The target was segregation and condensation protein B from Campylobacterales, possibly a single domain of it, with the sequence: MNDEEINIMVLLLAISKMENNETLKDVMFQLENAGAFSLKESKKLIKELKNNKLIIDDKLSFSGIQKAKEAEKFFKI

The starting binder was a 120-residue nanobody (VHH), numbered sequentially along its chain, with the sequence: EVQLVESGGGLVQPGGSLRLSCAASGFTFSSANMAWFRQAPGKEREFVAESFSEDDTVYGASVVGRFTMSRDDSKNTVYLQMNSLRAEDTAVYYCAARTSSTGRNSGGYWGQGTLVTVSS

Backbone model:
């Protein structure tokens, strides 16, 4: 599994844990501040998630939720 | 009022086929993301398929190549054609919908389910 695949899983998991008052932008800043990856990388990955329809209307699709559950199992959390 | 009503479940032999339907009402169907899920007794609910449009569908790994989801926007209906059925496909199958107005934490709209039993 390459770094991009790991970062996608981290991002999906972070989005799945968003509080109701948070935006995707908040998540991207949180990940950068935590040292996971840059804001620029987050924007690239968000665009990819939207292109693959894992994000629709700034929310996870059913497929996006499934991928987030798989990421949760992968990280055993 | 949103309603999703599944039908077409039943008893079928291994290797057989079955077609499920889900009639939807109470929302703008053409703009909705429609999905099928299933849940076997004692197991977690499993993603089966999601349709984004009449031509854009993704499948769960356990069913790819055997199941085909389709939608007919003129009839507000989604279908699941299940071929080459196996015992492990035995489950209650649920139709689900998410719209642009669906809250992130709501989980969408869900039907009551239809039972599929694959047994000789």

The site on the target combined helical residues (Ile15 to Lys17, Phe62, Ser63, Ile65 and Gln66) with loop residues (Met18 to Asn20, Lys53, Ile56, Asp57 and Lys59 to Ser61). Initially, binder residues Ala35, Phe37, Glu50, Ala96 and Arg98 surrounded target Phe62, while CDR2 met Lys53 and CDR3 ran past Lys59 toward Asn20. Nothing was measured in the laboratory; every structure and outcome was computed. Each trial was built on, and compared with, the best design so far, termed the template.

The first trial, p.Ala96Ser in CDR3, was predicted to destabilize the complex. Ala96 had rested against target Phe62, whereas the serine variant could not be placed reliably on the target. A hydroxyl may have been poorly suited to a nonpolar space beside an aromatic ring.

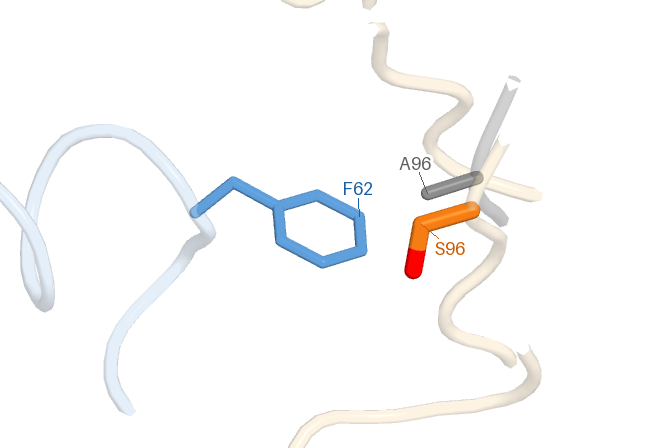
The p.Ala96Ser replacement beside target Phe62, with the old side chain in gray, the new one in orange and target residues in blue. In every panel, a dashed line is a polar contact in that particular model; the description keeps to bonds found in a majority of the models.

In trial 2, p.Ser101Asn and p.Asn105Trp together gave a design expected to be a weaker binder. Within CDR3, Ser101 had only grazed target Lys59, while Asn105 had hydrogen-bonded to target Asn20. No dependable binding geometry emerged. Exchanging a small amide for a bulky indole could have disrupted that polar contact, although neither replacement was tested alone.

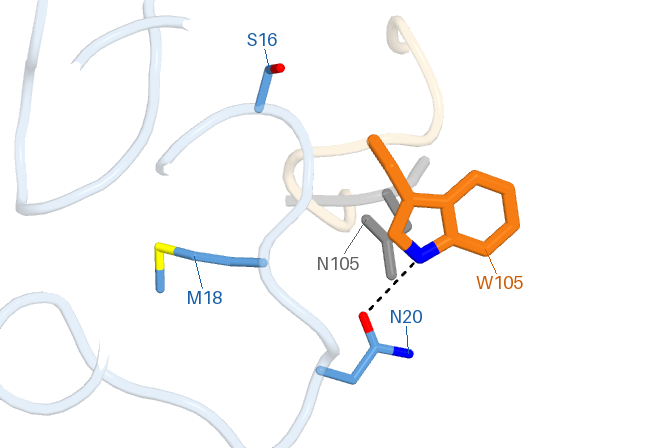
The p.Asn105Trp replacement with target Ser16, Met18 and Asn20.

Trial 3 combined p.Phe52Leu in CDR2 with p.Ala97Thr, p.Arg98Gly and p.Ser101Gly in CDR3, and was predicted to bind more weakly. Phe52 had lain against target Lys53 and Ser61, and Arg98 against Phe62; the other two residues had been peripheral. The variant's position was uncertain. Reduced packing and a more flexible loop were both plausible causes.

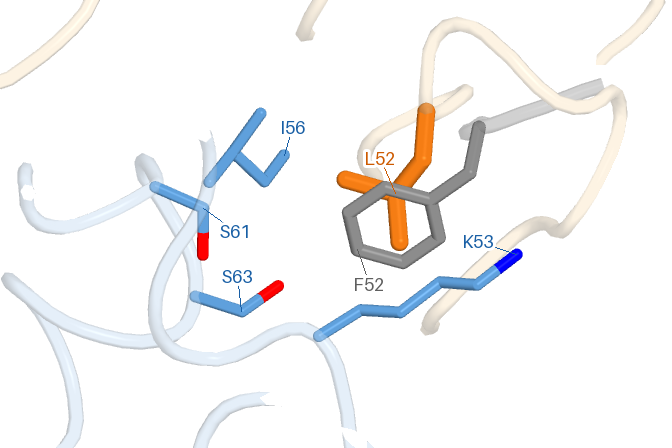
The p.Phe52Leu replacement with target Lys53, Ile56, Ser61 and Ser63.

For trial 4, comprising p.Ala35Val in CDR1 and p.Arg98Gly, p.Ser100Arg and p.Gly107Thr in CDR3, the prediction was a greatly destabilized complex. Ala35, Arg98 and, marginally, Gly107 had touched target Phe62, and the Ser100 backbone had bonded to target Lys59. With no trustworthy arrangement to inspect, crowding around Phe62 and a new positive charge near Lys59 remained only possible explanations.

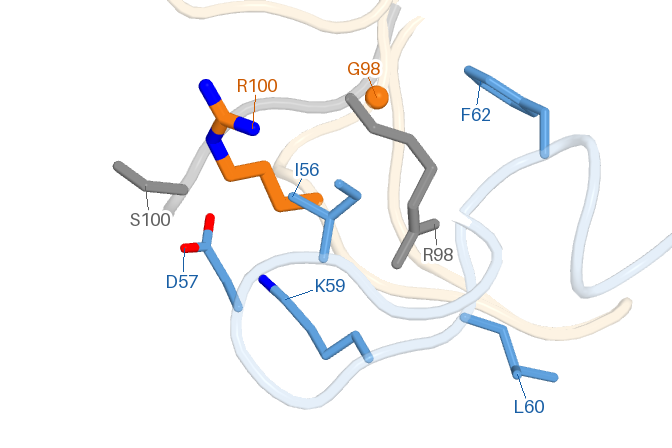
The p.Ser100Arg and p.Arg98Gly replacements, overlaid on the template's pose, with target Ile56, Asp57, Lys59, Leu60 and Phe62.

Trial 5 paired p.Phe52Ala with p.Ala96Pro and was expected to yield a weaker binder. Pro96 preserved the contact with target Phe62, but Ala52 no longer reached Lys53 or Ser61 and merely brushed Ile56. Binder Arg104 also stopped packing against target Lys59. Removal of the aromatic ring was a likely cost, though the proline could have contributed.

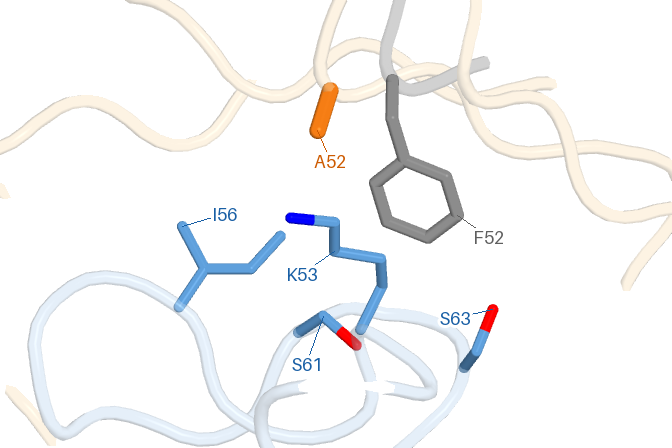
The p.Phe52Ala replacement with target Lys53, Ile56, Ser61 and Ser63.

On its own, p.Phe52Val in trial 6 was predicted to destabilize the complex. Valine leaned on target Ile56 instead of Lys53 and Ser61, and binder Arg104 again lost its packing on Lys59. Binder Asn33, Phe47 and Val58 gained contacts with target Phe62, Ser63 and Lys53, respectively, but these apparently did not compensate for the broad face of the ring.

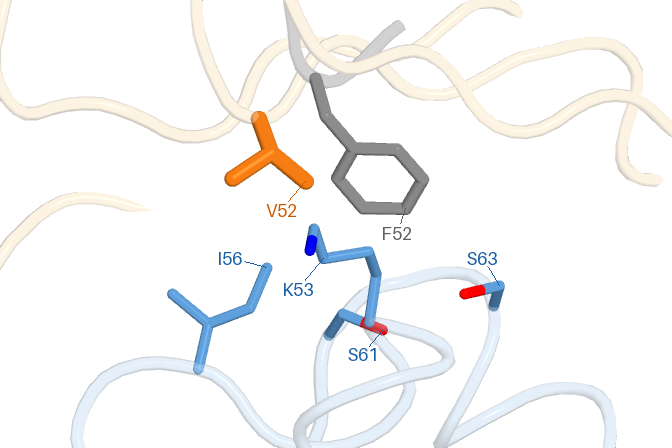
The p.Phe52Val replacement with target Lys53, Ile56, Ser61 and Ser63.

Trial 7 introduced p.Arg98Gln, which was predicted to stabilize the complex and became the new template. Arginine had packed against target Phe62 while holding a positive charge close to target Lys59. Glutamine kept that packing, extended it to Ser61 and hydrogen-bonded to the backbone of Leu60 and Phe62. The neutral amide thus appeared both to relieve repulsion and to satisfy main-chain groups of the target.

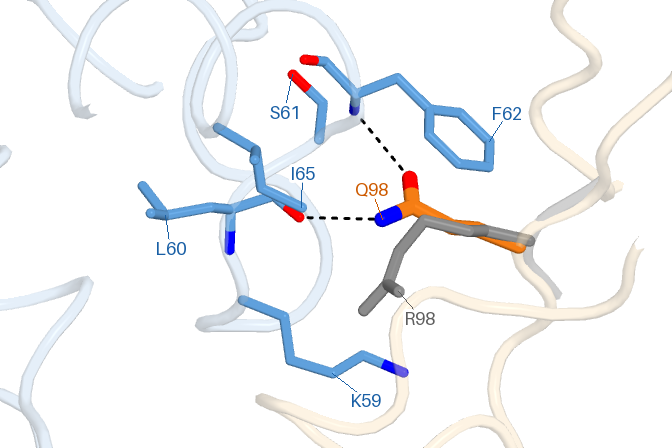
The p.Arg98Gln replacement with target Lys59, Leu60, Ser61, Phe62 and Ile65.

With p.Gly103Pro and p.Arg104Pro in CDR3, the trial 8 design was predicted to bind more tightly, and both replacements were carried forward. Position 103 remained barely in contact with target Lys59. Pro104 retained the packing on Met18 and Lys59, giving up the hydrogen bond that arginine had made to the Glu22 backbone in the template. Binder Asn105 now rested on target Ser16 and bonded to the backbone of Ile15 and Ser16. The prolines may have stiffened the loop in a useful shape, and removing another positive charge near Lys59 may also have helped; their separate effects were unknown.

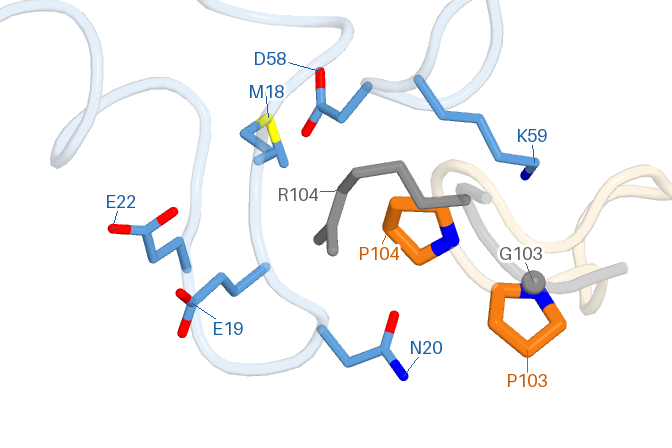
The p.Arg104Pro and p.Gly103Pro replacements with target Met18, Glu19, Asn20, Glu22, Asp58 and Lys59.

In trial 9, p.Phe52Gln with p.Thr102Gly was expected to make a much weaker binder. Phe52 by now lay against target Lys53 and Ile56; glutamine kept both contacts and added a hydrogen bond to the Lys53 backbone. Gly102, like threonine, bonded through its backbone to target Lys59. The contacts therefore did not explain the decline, which might have reflected lost nonpolar surface or a looser CDR3.

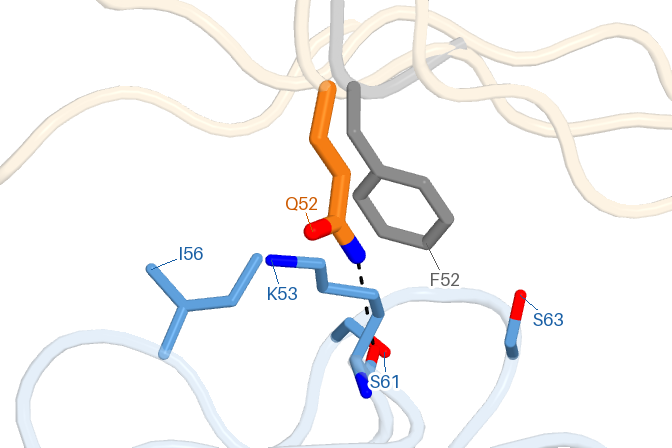
The p.Phe52Gln replacement with target Lys53, Ile56, Ser61 and Ser63.

Weaker binding was predicted for p.Gln98Ala in trial 10. Alanine still touched target Phe62 but could not reproduce the amide's hydrogen bonds, and the backbone bonds from binder Thr99, Ser100 and Thr102 to target Lys59 disappeared. Binder Phe47, Phe52 and Pro103 picked up packing contacts. Since alanine was also uncharged, the result suggested that glutamine offered more than charge removal, perhaps anchoring the adjoining loop.

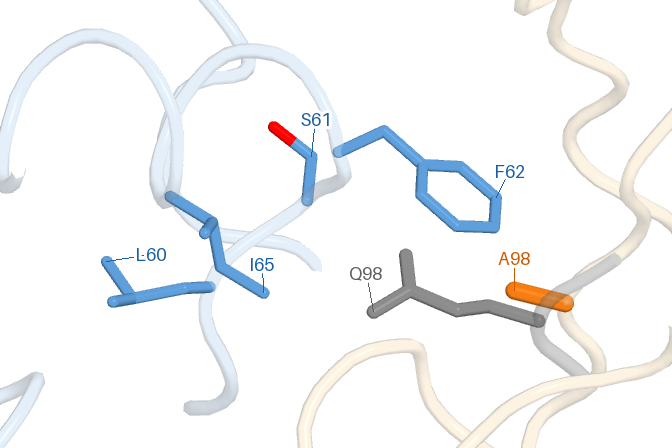
The p.Gln98Ala replacement with target Leu60, Ser61, Phe62 and Ile65.

Trial 11 brought together p.Ala35Met, p.Glu50Leu, p.Phe52Gln and p.Pro104Glu, which were predicted to destabilize the complex severely. The original residues had spanned the interface, from target Met18 to Lys53 and Phe62, and the variant had no well-defined placement. Leucine could not have made the hydrogen bonds of Glu50, in CDR2, to target Ser63 and the Phe62 and Ser63 backbone, but no single replacement could be held responsible.

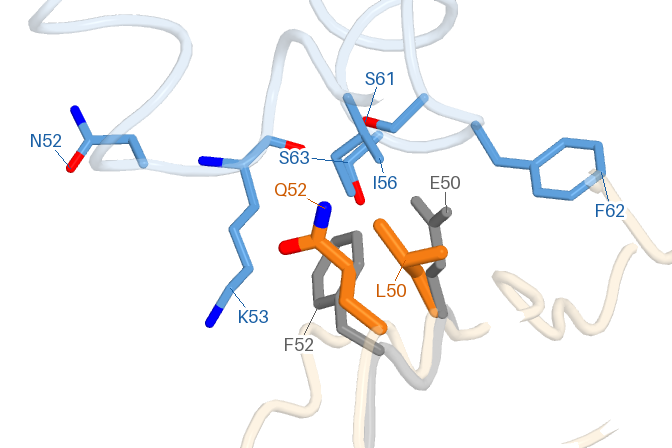
The p.Phe52Gln and p.Glu50Leu replacements, overlaid on the template's pose, with target Asn52, Lys53, Ile56, Ser61, Phe62 and Ser63.

The single replacement p.Ala35Tyr, in trial 12, was predicted to bind far more weakly. The alanine methyl group had sat against target Phe62, and with tyrosine no credible complex was obtained. Position 35 probably had to stay small to leave room for the target's ring, consistent with the earlier combinations containing valine or methionine there.

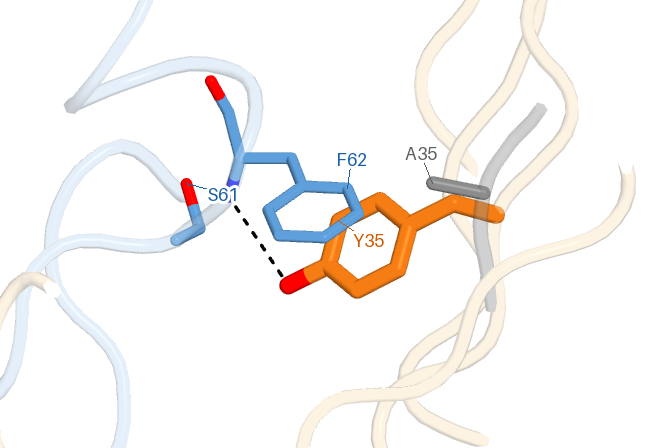
The p.Ala35Tyr replacement with target Ser61 and Phe62.

In trial 13, p.Asp56Glu in CDR2 left predicted stability essentially unchanged and was not retained. Both acids packed against target Lys53 and formed a salt bridge with it. The flexible lysine presumably accommodated the additional methylene group.

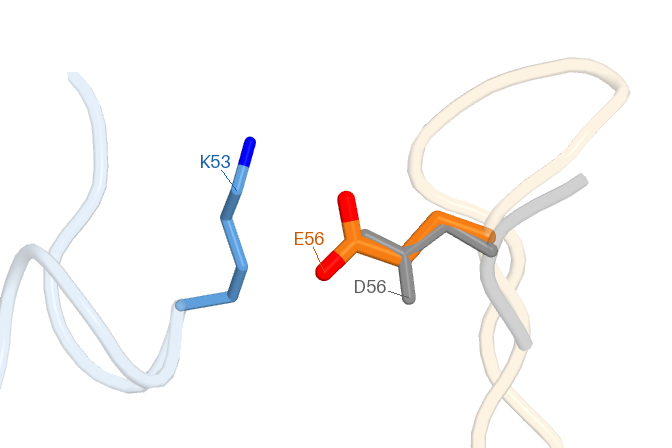
The p.Asp56Glu replacement with target Lys53.

Trial 14 tested p.Phe52Trp, and a much weaker binder was expected. Tryptophan still contacted target Lys53 and Ile56, but binder Asp56 lost its packing and salt bridge with Lys53. The larger ring may have disturbed the fit of CDR2, so aromatic character alone seemed insufficient.

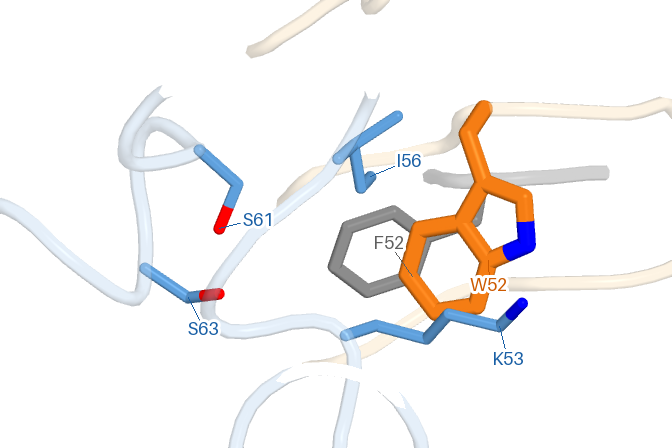
The p.Phe52Trp replacement with target Lys53, Ile56, Ser61 and Ser63.

Together, p.Asp56Asn and p.Ser100Thr in trial 15 were predicted to bind about as tightly as the template, which stayed in place. Asn56 lost the salt bridge and scarcely reached target Lys53, while Thr100 kept the backbone bond to Lys59 and added packing on target Asp57. Either the effects offset each other or the salt bridge mattered little, in which case its loss would not account for the tryptophan result.

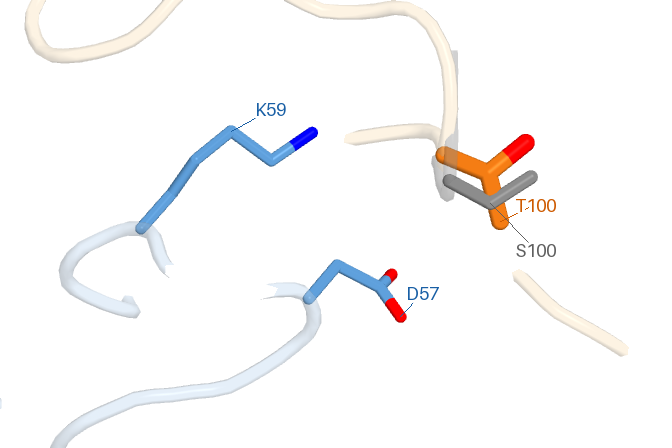
The p.Ser100Thr replacement with target Asp57 and Lys59.

In trial 16, p.Phe52Leu, now alone, was predicted to destabilize the complex markedly. Leucine maintained contact with target Lys53 but not with Ile56. Although hydrophobic, its branched side chain apparently could not cover the surface spanned by a flat phenyl ring.

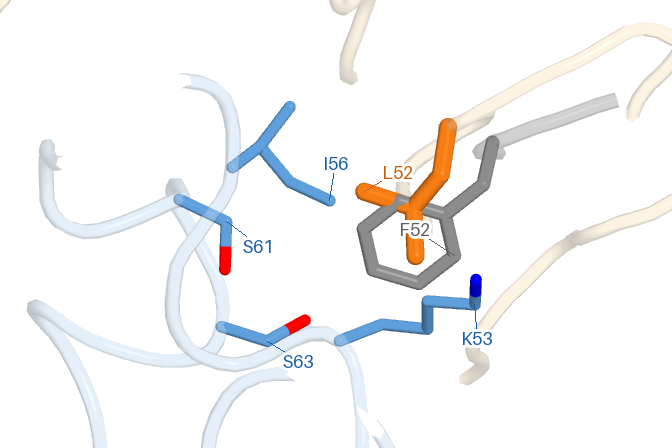
The p.Phe52Leu replacement with target Lys53, Ile56, Ser61 and Ser63.

Trial 17 combined p.Asp56Glu, p.Thr57Gln, p.Thr99Asp and p.Ser100Ala, giving an expected stronger binder that became the template. Glu56 kept the salt bridge to target Lys53 without the packing, and binder position 57 made no steady contact before or after. Asp99 preserved the backbone bond to target Lys59, whereas that of position 100 moved from Lys59 to target Asp57. Binder Asn33 and Thr102 gained packing on Ile56 and Lys59, respectively, while Gln98 lost its bond to Phe62 and Pro104 its contact with Lys59. An acid at position 99 may have complemented Lys59, although no salt bridge appeared there. Since p.Asp56Glu alone had been neutral, the gain probably involved the other replacements, none of which was isolated.

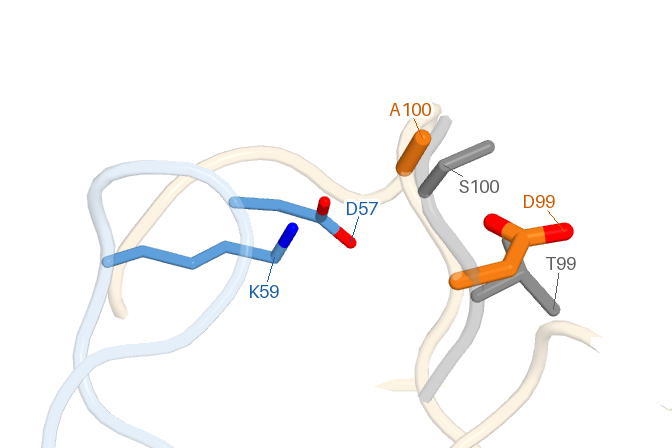
The p.Ser100Ala and p.Thr99Asp replacements with target Asp57 and Lys59.

For p.Ala100Ile in trial 18, no appreciable change in binding was predicted, and alanine was kept. Isoleucine preserved the backbone bond to target Asp57 and also packed against it. This position seemed to act chiefly through its main chain, gaining little from nonpolar bulk beside a charged residue.

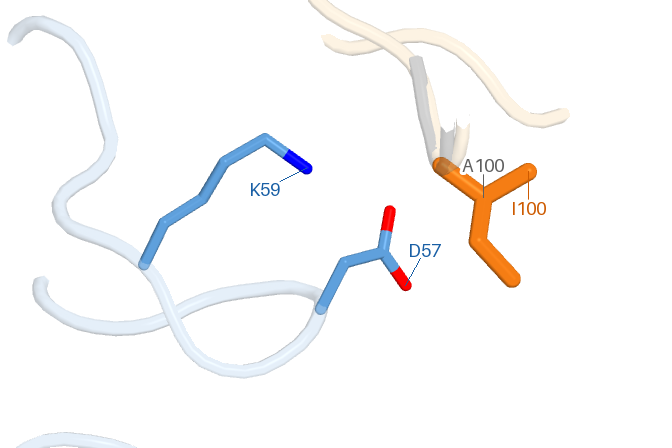
The p.Ala100Ile replacement with target Asp57 and Lys59.

The best design overall was that of trial 17, carrying p.Asp56Glu, p.Thr57Gln, p.Arg98Gln, p.Thr99Asp, p.Ser100Ala, p.Gly103Pro and p.Arg104Pro. It had a confidently modelled interface and was predicted to bind much more tightly than the starting nanobody. Its sequence was: EVQLVESGGGLVQPGGSLRLSCAASGFTFSSANMAWFRQAPGKEREFVAESFSEDEQVYGASVVGRFTMSRDDSKNTVYLQMNSLRAEDTAVYYCAAQDASTPPNSGGYWGQGTLVTVSS

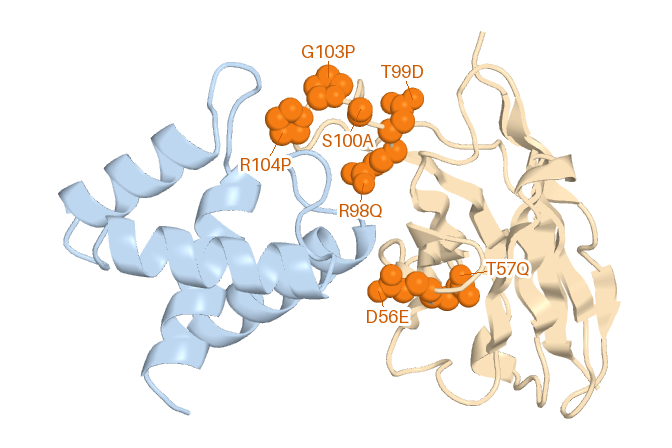
The whole final complex, with the target in pale blue, the binder in pale orange and side chains differing from the start as orange spheres.

Overall, the predictions favored a close-fitting pocket for target Phe62, lined by small alanines at binder positions 35 and 96, framework Phe37 and Phe47, and Glu50, which also hydrogen-bonded to Ser63. They preferred phenylalanine at position 52, against target Lys53 and Ile56, to every alternative tried, and a neutral amide at position 98, able to reach the Leu60 backbone. In CDR3, they favored backbone bonds from positions 99, 100 and 102 to target Asp57 and Lys59, followed by the proline pair near Met18 and an asparagine at 105 bonding to the backbone around Ser16. Position 56 accepted either acid opposite Lys53, and position 100 tolerated several uncharged side chains. The features to avoid, on this computed evidence, were bulk at position 35, a hydroxyl at 96, any departure from the phenyl ring at 52, truncation of Gln98 and, probably, positive charge near target Lys59.